The target was a PIN domain nuclease, a toxin-antitoxin system component from the Bacteroidota/Chlorobiota group.

Target sequence: MPFLLDTHTFIWFINGDPNLPKGVIKEIQSLKNQCFISIASIWEIAIKSKLGKLSFSGGFDKLEEFLTENQIEILPITFNHIQTLNELDFQHRDPFDRILIAQGISEKITILTMDQNFKLYNVTVLW

Starting nanobody, numbered sequentially along the chain: DVQLVESGGGLVQPGGSLRLSCAASESLFRRFFMAWYRQGPGEQRELVAVIFFFGGTYYADSVKGRFTISRDNAKNMVYLLMSNLRPEDTAVYYCNRLYMEPWGQGTQVTVSS

Every structure described here, and every gain or loss in binding, was a computational estimate rather than a measurement.

Per the model, mutating the binder's Phe32 to Tyr probably impaired recognition of the target. This CDR1 residue had no stable target contact in the starting design, and the variant could not be placed on the target with confidence. The added hydroxyl may have been hard to accommodate, but the contacts gave no explanation. The starting design remained the template, the best design so far.

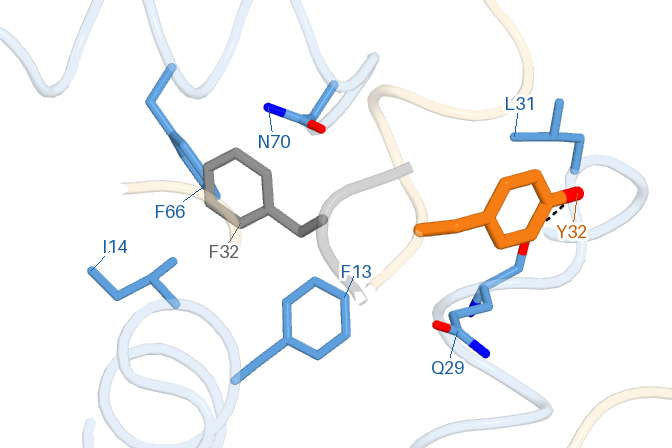
Phe32 to Tyr near target Phe13, Phe66 and Asn70, with the old side chain gray, the new one orange and target residues blue. Each close-up shows one of several predicted models, with close polar atoms joined by dashes; only those that persist from model to model count as bonds in the text.

The next variant changed Tyr99 to Asp in CDR3, and the computed verdict was an impaired binder. The tyrosine had rested against the target's Lys22, Ile25 and Lys26, whereas the variant had no reliable binding mode. An acid might seem a natural partner for two lysines, but their long carbon stems, together with the isoleucine, also offer a greasy surface that a short, charged side chain covers poorly.

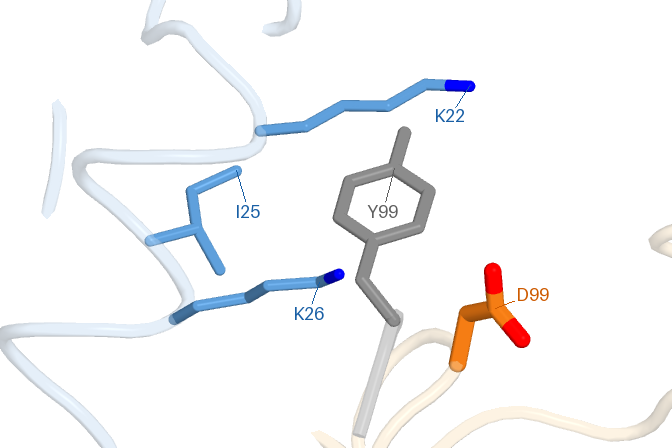
Tyr99 to Asp, laid onto the template's pose, beside target Lys22, Ile25 and Lys26.

Tyr99 to Ala, at the same site, greatly worsened predicted binding. Alanine removed the ring without adding a charge, and again no dependable complex emerged. This suggested that the ring's contact with target Lys22, Ile25 and Lys26 was valuable in itself.

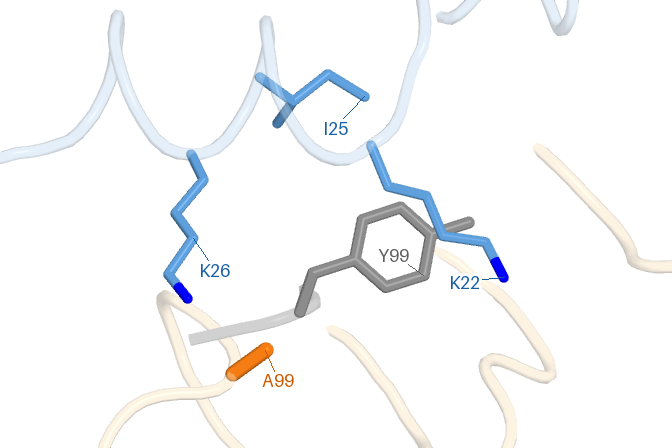
Tyr99 to Ala beside target Lys22, Ile25 and Lys26.

Taken alone, Tyr99 to Glu was expected to bind less tightly than the template. Glutamate reaches farther than aspartate, yet its placement against the target was just as unresolved. Any attraction to the two target lysines apparently failed to repay the lost aromatic surface, and Tyr99 stayed.

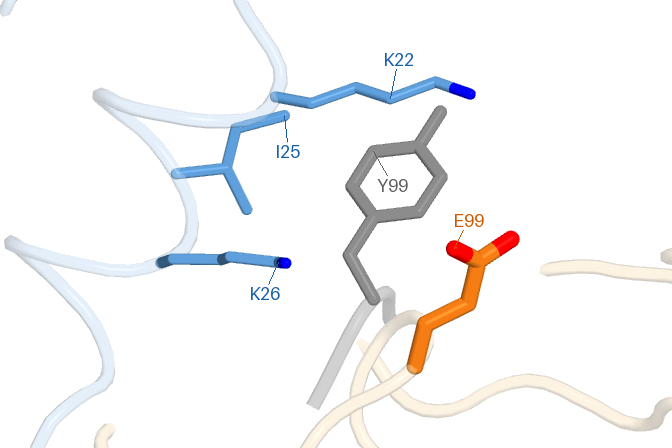
Tyr99 to Glu, superimposed on the template's pose, with target Lys22, Ile25 and Lys26.

Against the target, the Leu98 to Lys variant performed worse than the template in the model. This CDR3 leucine had hydrogen-bonded through its backbone to target Gln29. Lysine has the same backbone, but the variant found no convincing pose, perhaps because its side chain disturbed the loop or brought positive charge near target Lys22.

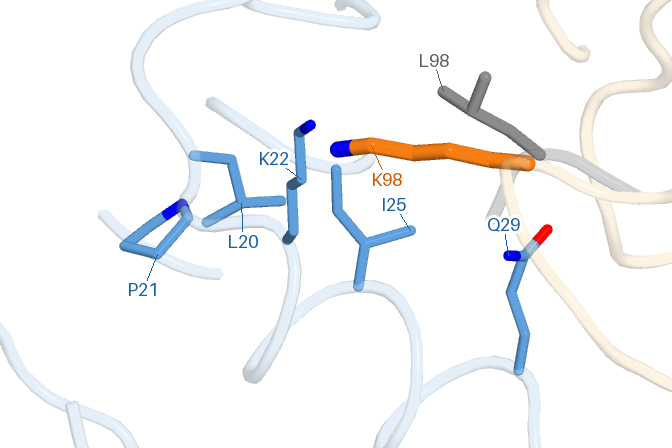
Leu98 to Lys, laid onto the template's pose, near target Lys22, Ile25 and Gln29.

According to the model, Arg30 to Leu in CDR1 probably enhanced recognition. The arginine had only grazed target Glu69 and Asn70, while leucine settled against Asn70 and Gln71, and the binder's Arg31 gained contact with target Phe13. A compact nonpolar side chain seemed to serve better than a long, charged one that was scarcely engaged. This variant became the template.

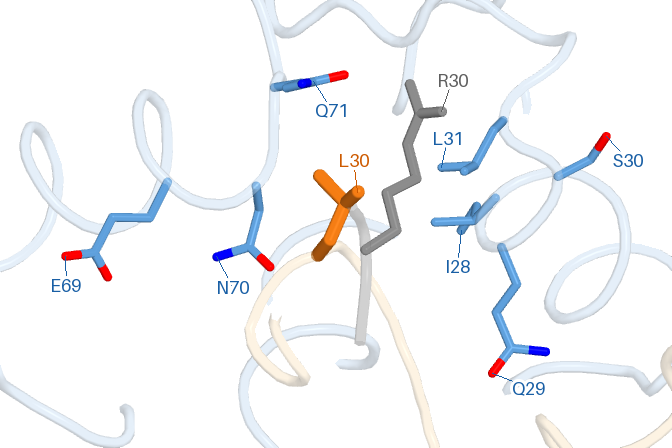
Arg30 to Leu near target Glu69, Asn70 and Gln71.

One variant combined Leu28 to Ile and Leu30 back to Arg in CDR1 with Gly56 to Pro in CDR2, and the predicted verdict was an improved binder. This time Arg30 lay against target Gln29, Leu31 and Cys35 and hydrogen-bonded to the backbone of target Ser30, Asn33, Asn70 and Gln71. Arginine suits such a site because its tip can donate to several carbonyls at once. The binder's Phe53 also gained contact with target Glu69, while its Arg31 lost contact with target Phe13 and a hydrogen bond to the backbone of target Ile28.

Positions 28 and 56 had no lasting target contact before or after. Since they were the only differences from the starting design, they may have reshaped the loops so that arginine could engage. No single mutation could be credited, and all three were carried forward.

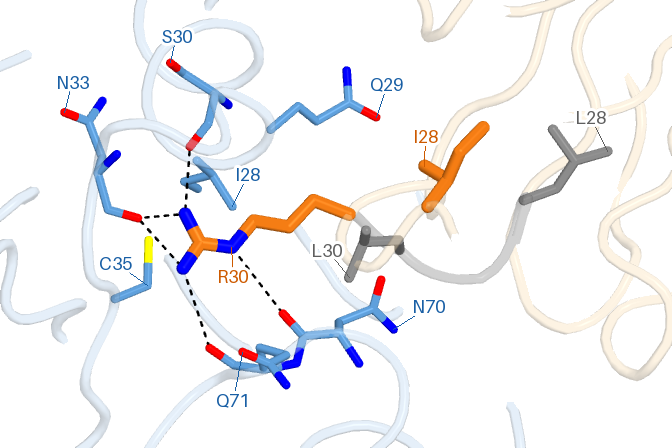
Leu30 to Arg and Leu28 to Ile, with target Gln29, Ser30, Asn33, Cys35, Asn70 and Gln71.

Consider next Leu98 to Phe, which sharply worsened modelled binding. The template's backbone hydrogen bond to target Gln29 gave way to an uncertain pose. Phenylalanine kept the site hydrophobic, so with the lysine result this suggested that shape mattered and that greasiness was not enough.

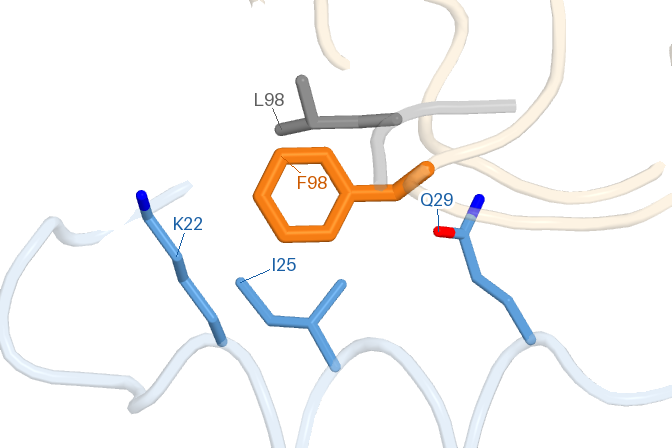
Leu98 to Phe near target Lys22, Ile25 and Gln29.

On its own, Arg97 to Asn in CDR3 was predicted to bind far less tightly than the template. Arginine had hydrogen-bonded to the backbone of target Gln29, and the variant could not be docked reliably. Asparagine can also donate hydrogen bonds, but it plausibly lacked both the reach and the nonpolar stem to engage this spot.

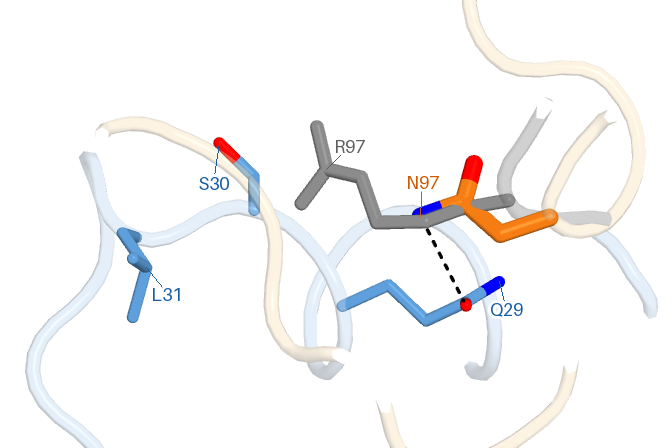
Arg97 to Asn near target Gln29, Ser30 and Leu31.

The Phe54 to Trp form, altered in CDR2, performed worse than the template in the calculations. Phenylalanine had nestled among target Ile14, Ser57, Gly58, Lys62 and Phe66. Tryptophan gave up Gly58 and Lys62, picked up Phe13 and Asn15, and hydrogen-bonded to the Ile14 backbone. The binder's Arg31 also regained its bond to the backbone of target Ile28. The larger ring seemed to sit less well despite these new interactions, and Phe54 was kept.

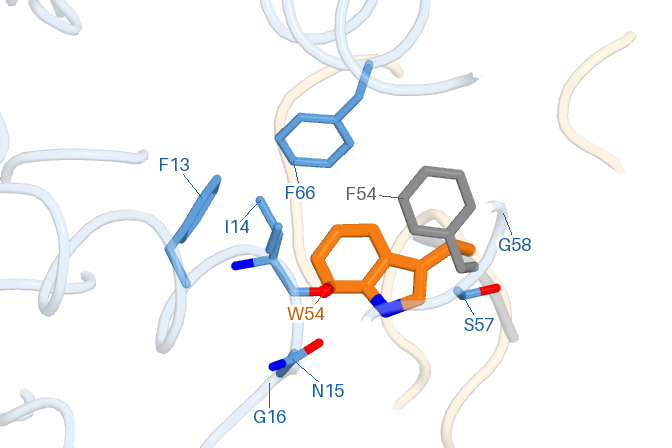
Phe54 to Trp among target Phe13, Ile14, Asn15, Ser57, Gly58 and Phe66.

Per the model, Tyr99 to Leu probably impaired recognition severely. The contacts with target Lys22, Ile25 and Lys26 were replaced by no trustworthy arrangement. As leucine fared poorly along with alanine and both acids, the site appeared to need something particular to tyrosine, most likely its broad, flat ring.

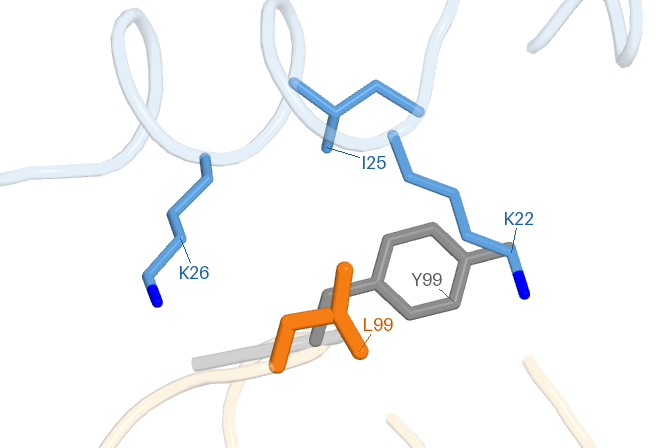
Tyr99 to Leu beside target Lys22, Ile25 and Lys26.

For Phe52 to Ala in CDR2, the computed verdict was a better binder. The ring had pressed on target Gly16, while alanine only brushed Ile14, Asn15 and Gly16. Elsewhere, the binder's Phe33 gained contact with target Leu20, and its Pro56 with target Ser57. Removing bulk opposite this stretch of the target may have let neighboring residues seat more closely. The Ala52 variant became the template.

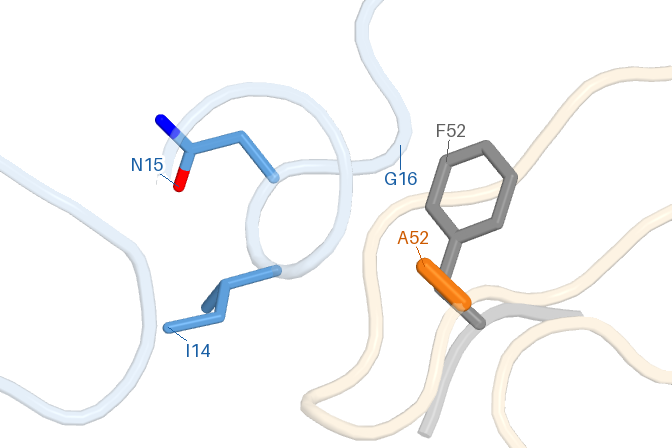
Phe52 to Ala opposite target Ile14, Asn15 and Gly16.

Arg31 to Lys and Phe33 to Tyr in CDR1, made together with Phe53 to Val in CDR2, greatly worsened predicted binding. Arg31 had formed a salt bridge with target Glu69 and a hydrogen bond from its own backbone to Asn70, but lysine merely skimmed Gln29 and Asn70. Tyr33 added hydrogen bonds to the backbone of target Trp12 and Phe13 while losing Leu20. Val53 kept none of the ring's contacts with target Phe66, Glu69 and Asn70. The losses plausibly outweighed the new bonds, though the blame could not be divided, and none of the three was kept.

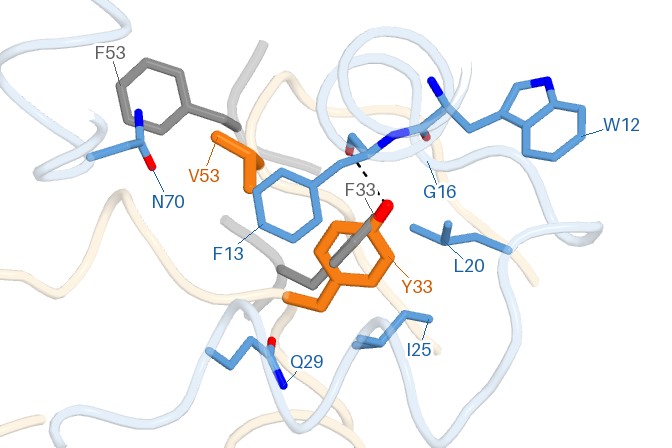
Phe33 to Tyr and Phe53 to Val, with target Trp12, Phe13, Gly16, Leu20, Ile25 and Asn70.

Taken together, Phe32 to Leu and Leu98 to Phe were expected to bind much less tightly than the template. By now Phe32 lay against target Phe13, Ile28, Gln29, Phe66, Asn70 and Ile72, and Leu98 touched Ile25 as well as bonding to Gln29. The variant's position on the target was uncertain. Because Phe98 alone had been very damaging in an earlier template, this result said little about Leu32.

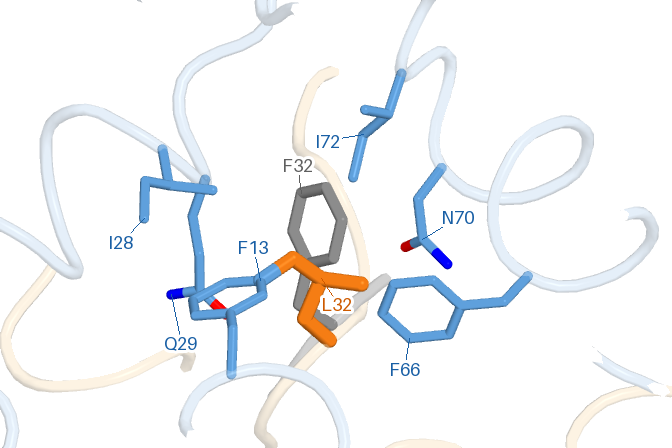
Phe32 to Leu among target Phe13, Ile28, Gln29, Phe66, Asn70 and Ile72.

The form carrying Phe32 to Tyr and Ala52 back to Phe performed far worse than the template in the model, and yielded no credible complex. It put a hydroxyl into the largely nonpolar site around target Phe13, Phe66 and Ile72, and restored bulk opposite Gly16. Each of these residues had been the less favored choice in an earlier comparison, so both may have contributed.

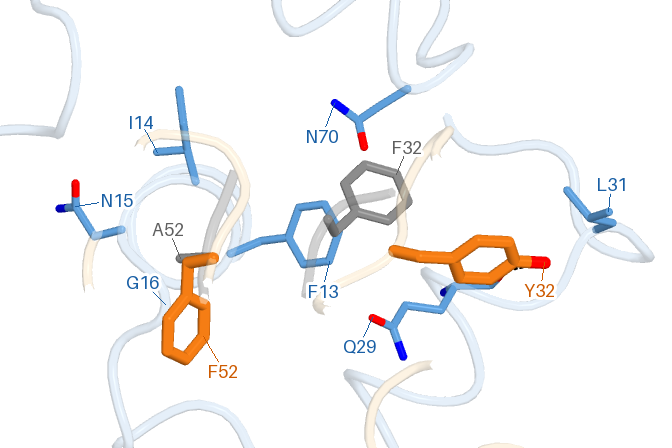
Phe32 to Tyr and Ala52 to Phe, with target Phe13, Ile14, Asn15, Gly16 and Asn70.

By the model's estimate, Phe32 to Ile with Arg97 to Ile probably enhanced recognition. Ile32 kept a smaller footprint on target Phe13, Phe66 and Asn70, and Ile97 lay against Gln29 in place of arginine's hydrogen bond. That bond was thus dispensable here, and nonpolar surface may have been what Asn97 lacked.

CDR1 also gained backbone-to-backbone hydrogen bonds, from binder Ile28 to target Leu31 and from binder Arg30 to target Gln29, and binder Phe29 came to rest on Gln29. In exchange, the binder lost the contacts of Arg31 with target Asn70, Phe54 with Ile14, and Met100 with Gln29. The smaller side chains may have allowed a closer backbone fit, but neither was tried alone. Both entered the template.

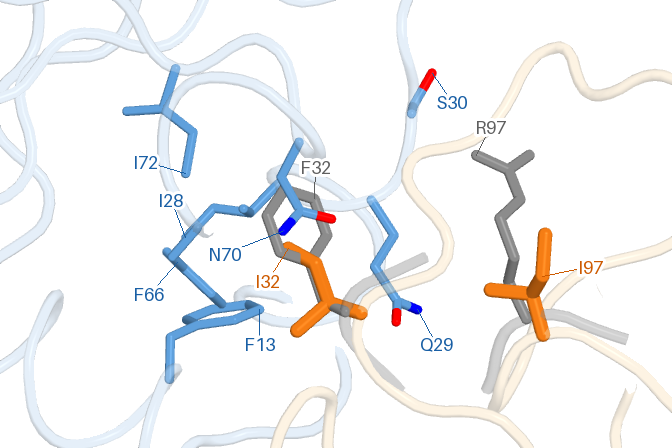
Phe32 to Ile and Arg97 to Ile, with target Phe13, Gln29, Ser30, Phe66 and Asn70.

Another variant joined Ser27 to Gly in CDR1, Tyr58 to His in CDR2 and Leu98 to Val in CDR3, and the predicted verdict was a greatly impaired binder. Position 27 still only grazed target Leu31, and Val98 retained the backbone bond to Gln29. His58 kept the hydrogen bond to the target Gly16 backbone, lost the one to Asn15, and leaned on Pro18 instead of Gly16. Target Gln29 gained contact with binder Ile32 but lost Phe29 and Ile97. A looser fit at either site could have contributed, and all three mutations were dropped.

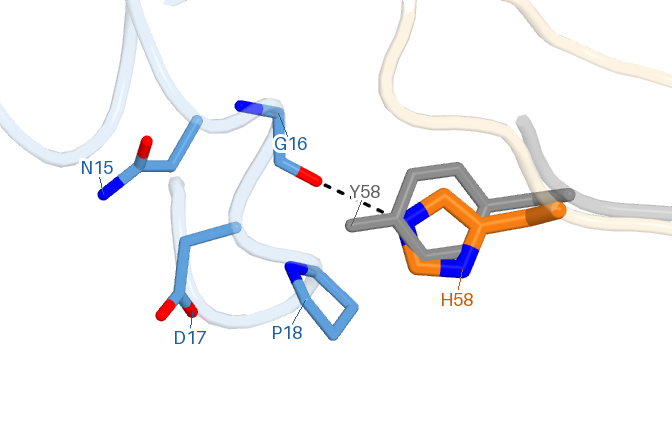
Tyr58 to His beside target Asn15, Gly16, Asp17 and Pro18.

The best design overall was therefore the template that introduced Ile32 and Ile97. It also carried Ile28, Ala52 and Pro56, had a confidently modelled interface, and was predicted to bind far better than the starting nanobody.

Final sequence: DVQLVESGGGLVQPGGSLRLSCAASESIFRRIFMAWYRQGPGEQRELVAVIAFFGPTYYADSVKGRFTISRDNAKNMVYLLMSNLRPEDTAVYYCNILYMEPWGQGTQVTVSS

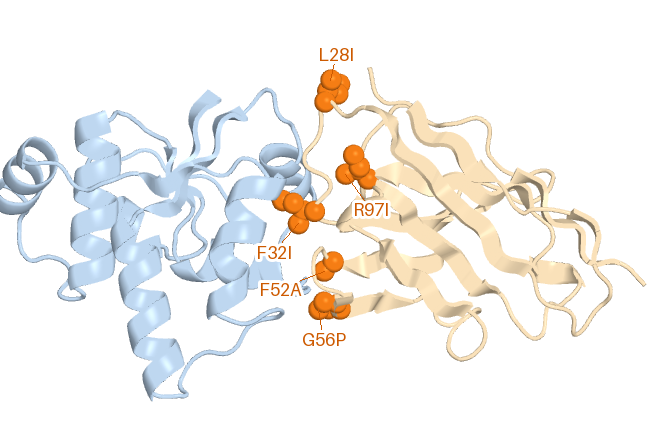
The final complex, with the target pale blue, the binder pale orange and side chains that differ from the start as orange spheres.

For this target, the predictions favored a binder that covered its nonpolar helix surfaces and hydrogen-bonded to the exposed backbone nearby. Target Gln29 was the hub, bonded by the backbones of binder Arg30, Phe33 and Leu98 and flanked by Phe29 and Ile97. Arginine suited binder position 30 once its tip could reach the target backbone, and Tyr58 bonded to the backbone of target Asn15 and Gly16. Binder Ile32, Phe33, Phe53 and Phe54 supplied hydrophobic cover around target Phe13 and Phe66, while Tyr99 lay across Lys22, Ile25 and Lys26. The favored choices were tyrosine at 99, leucine at 98, phenylalanine at 54, a small residue at 52, and isoleucines at 32 and 97 as a pair.

The predictions argued against acids or aliphatic residues at 99, lysine or phenylalanine at 98, asparagine at 97, tyrosine at 32, and larger side chains at 52 or 54. An extra hydrogen bond or a complementary charge was no assurance of a gain when it came at the expense of fit.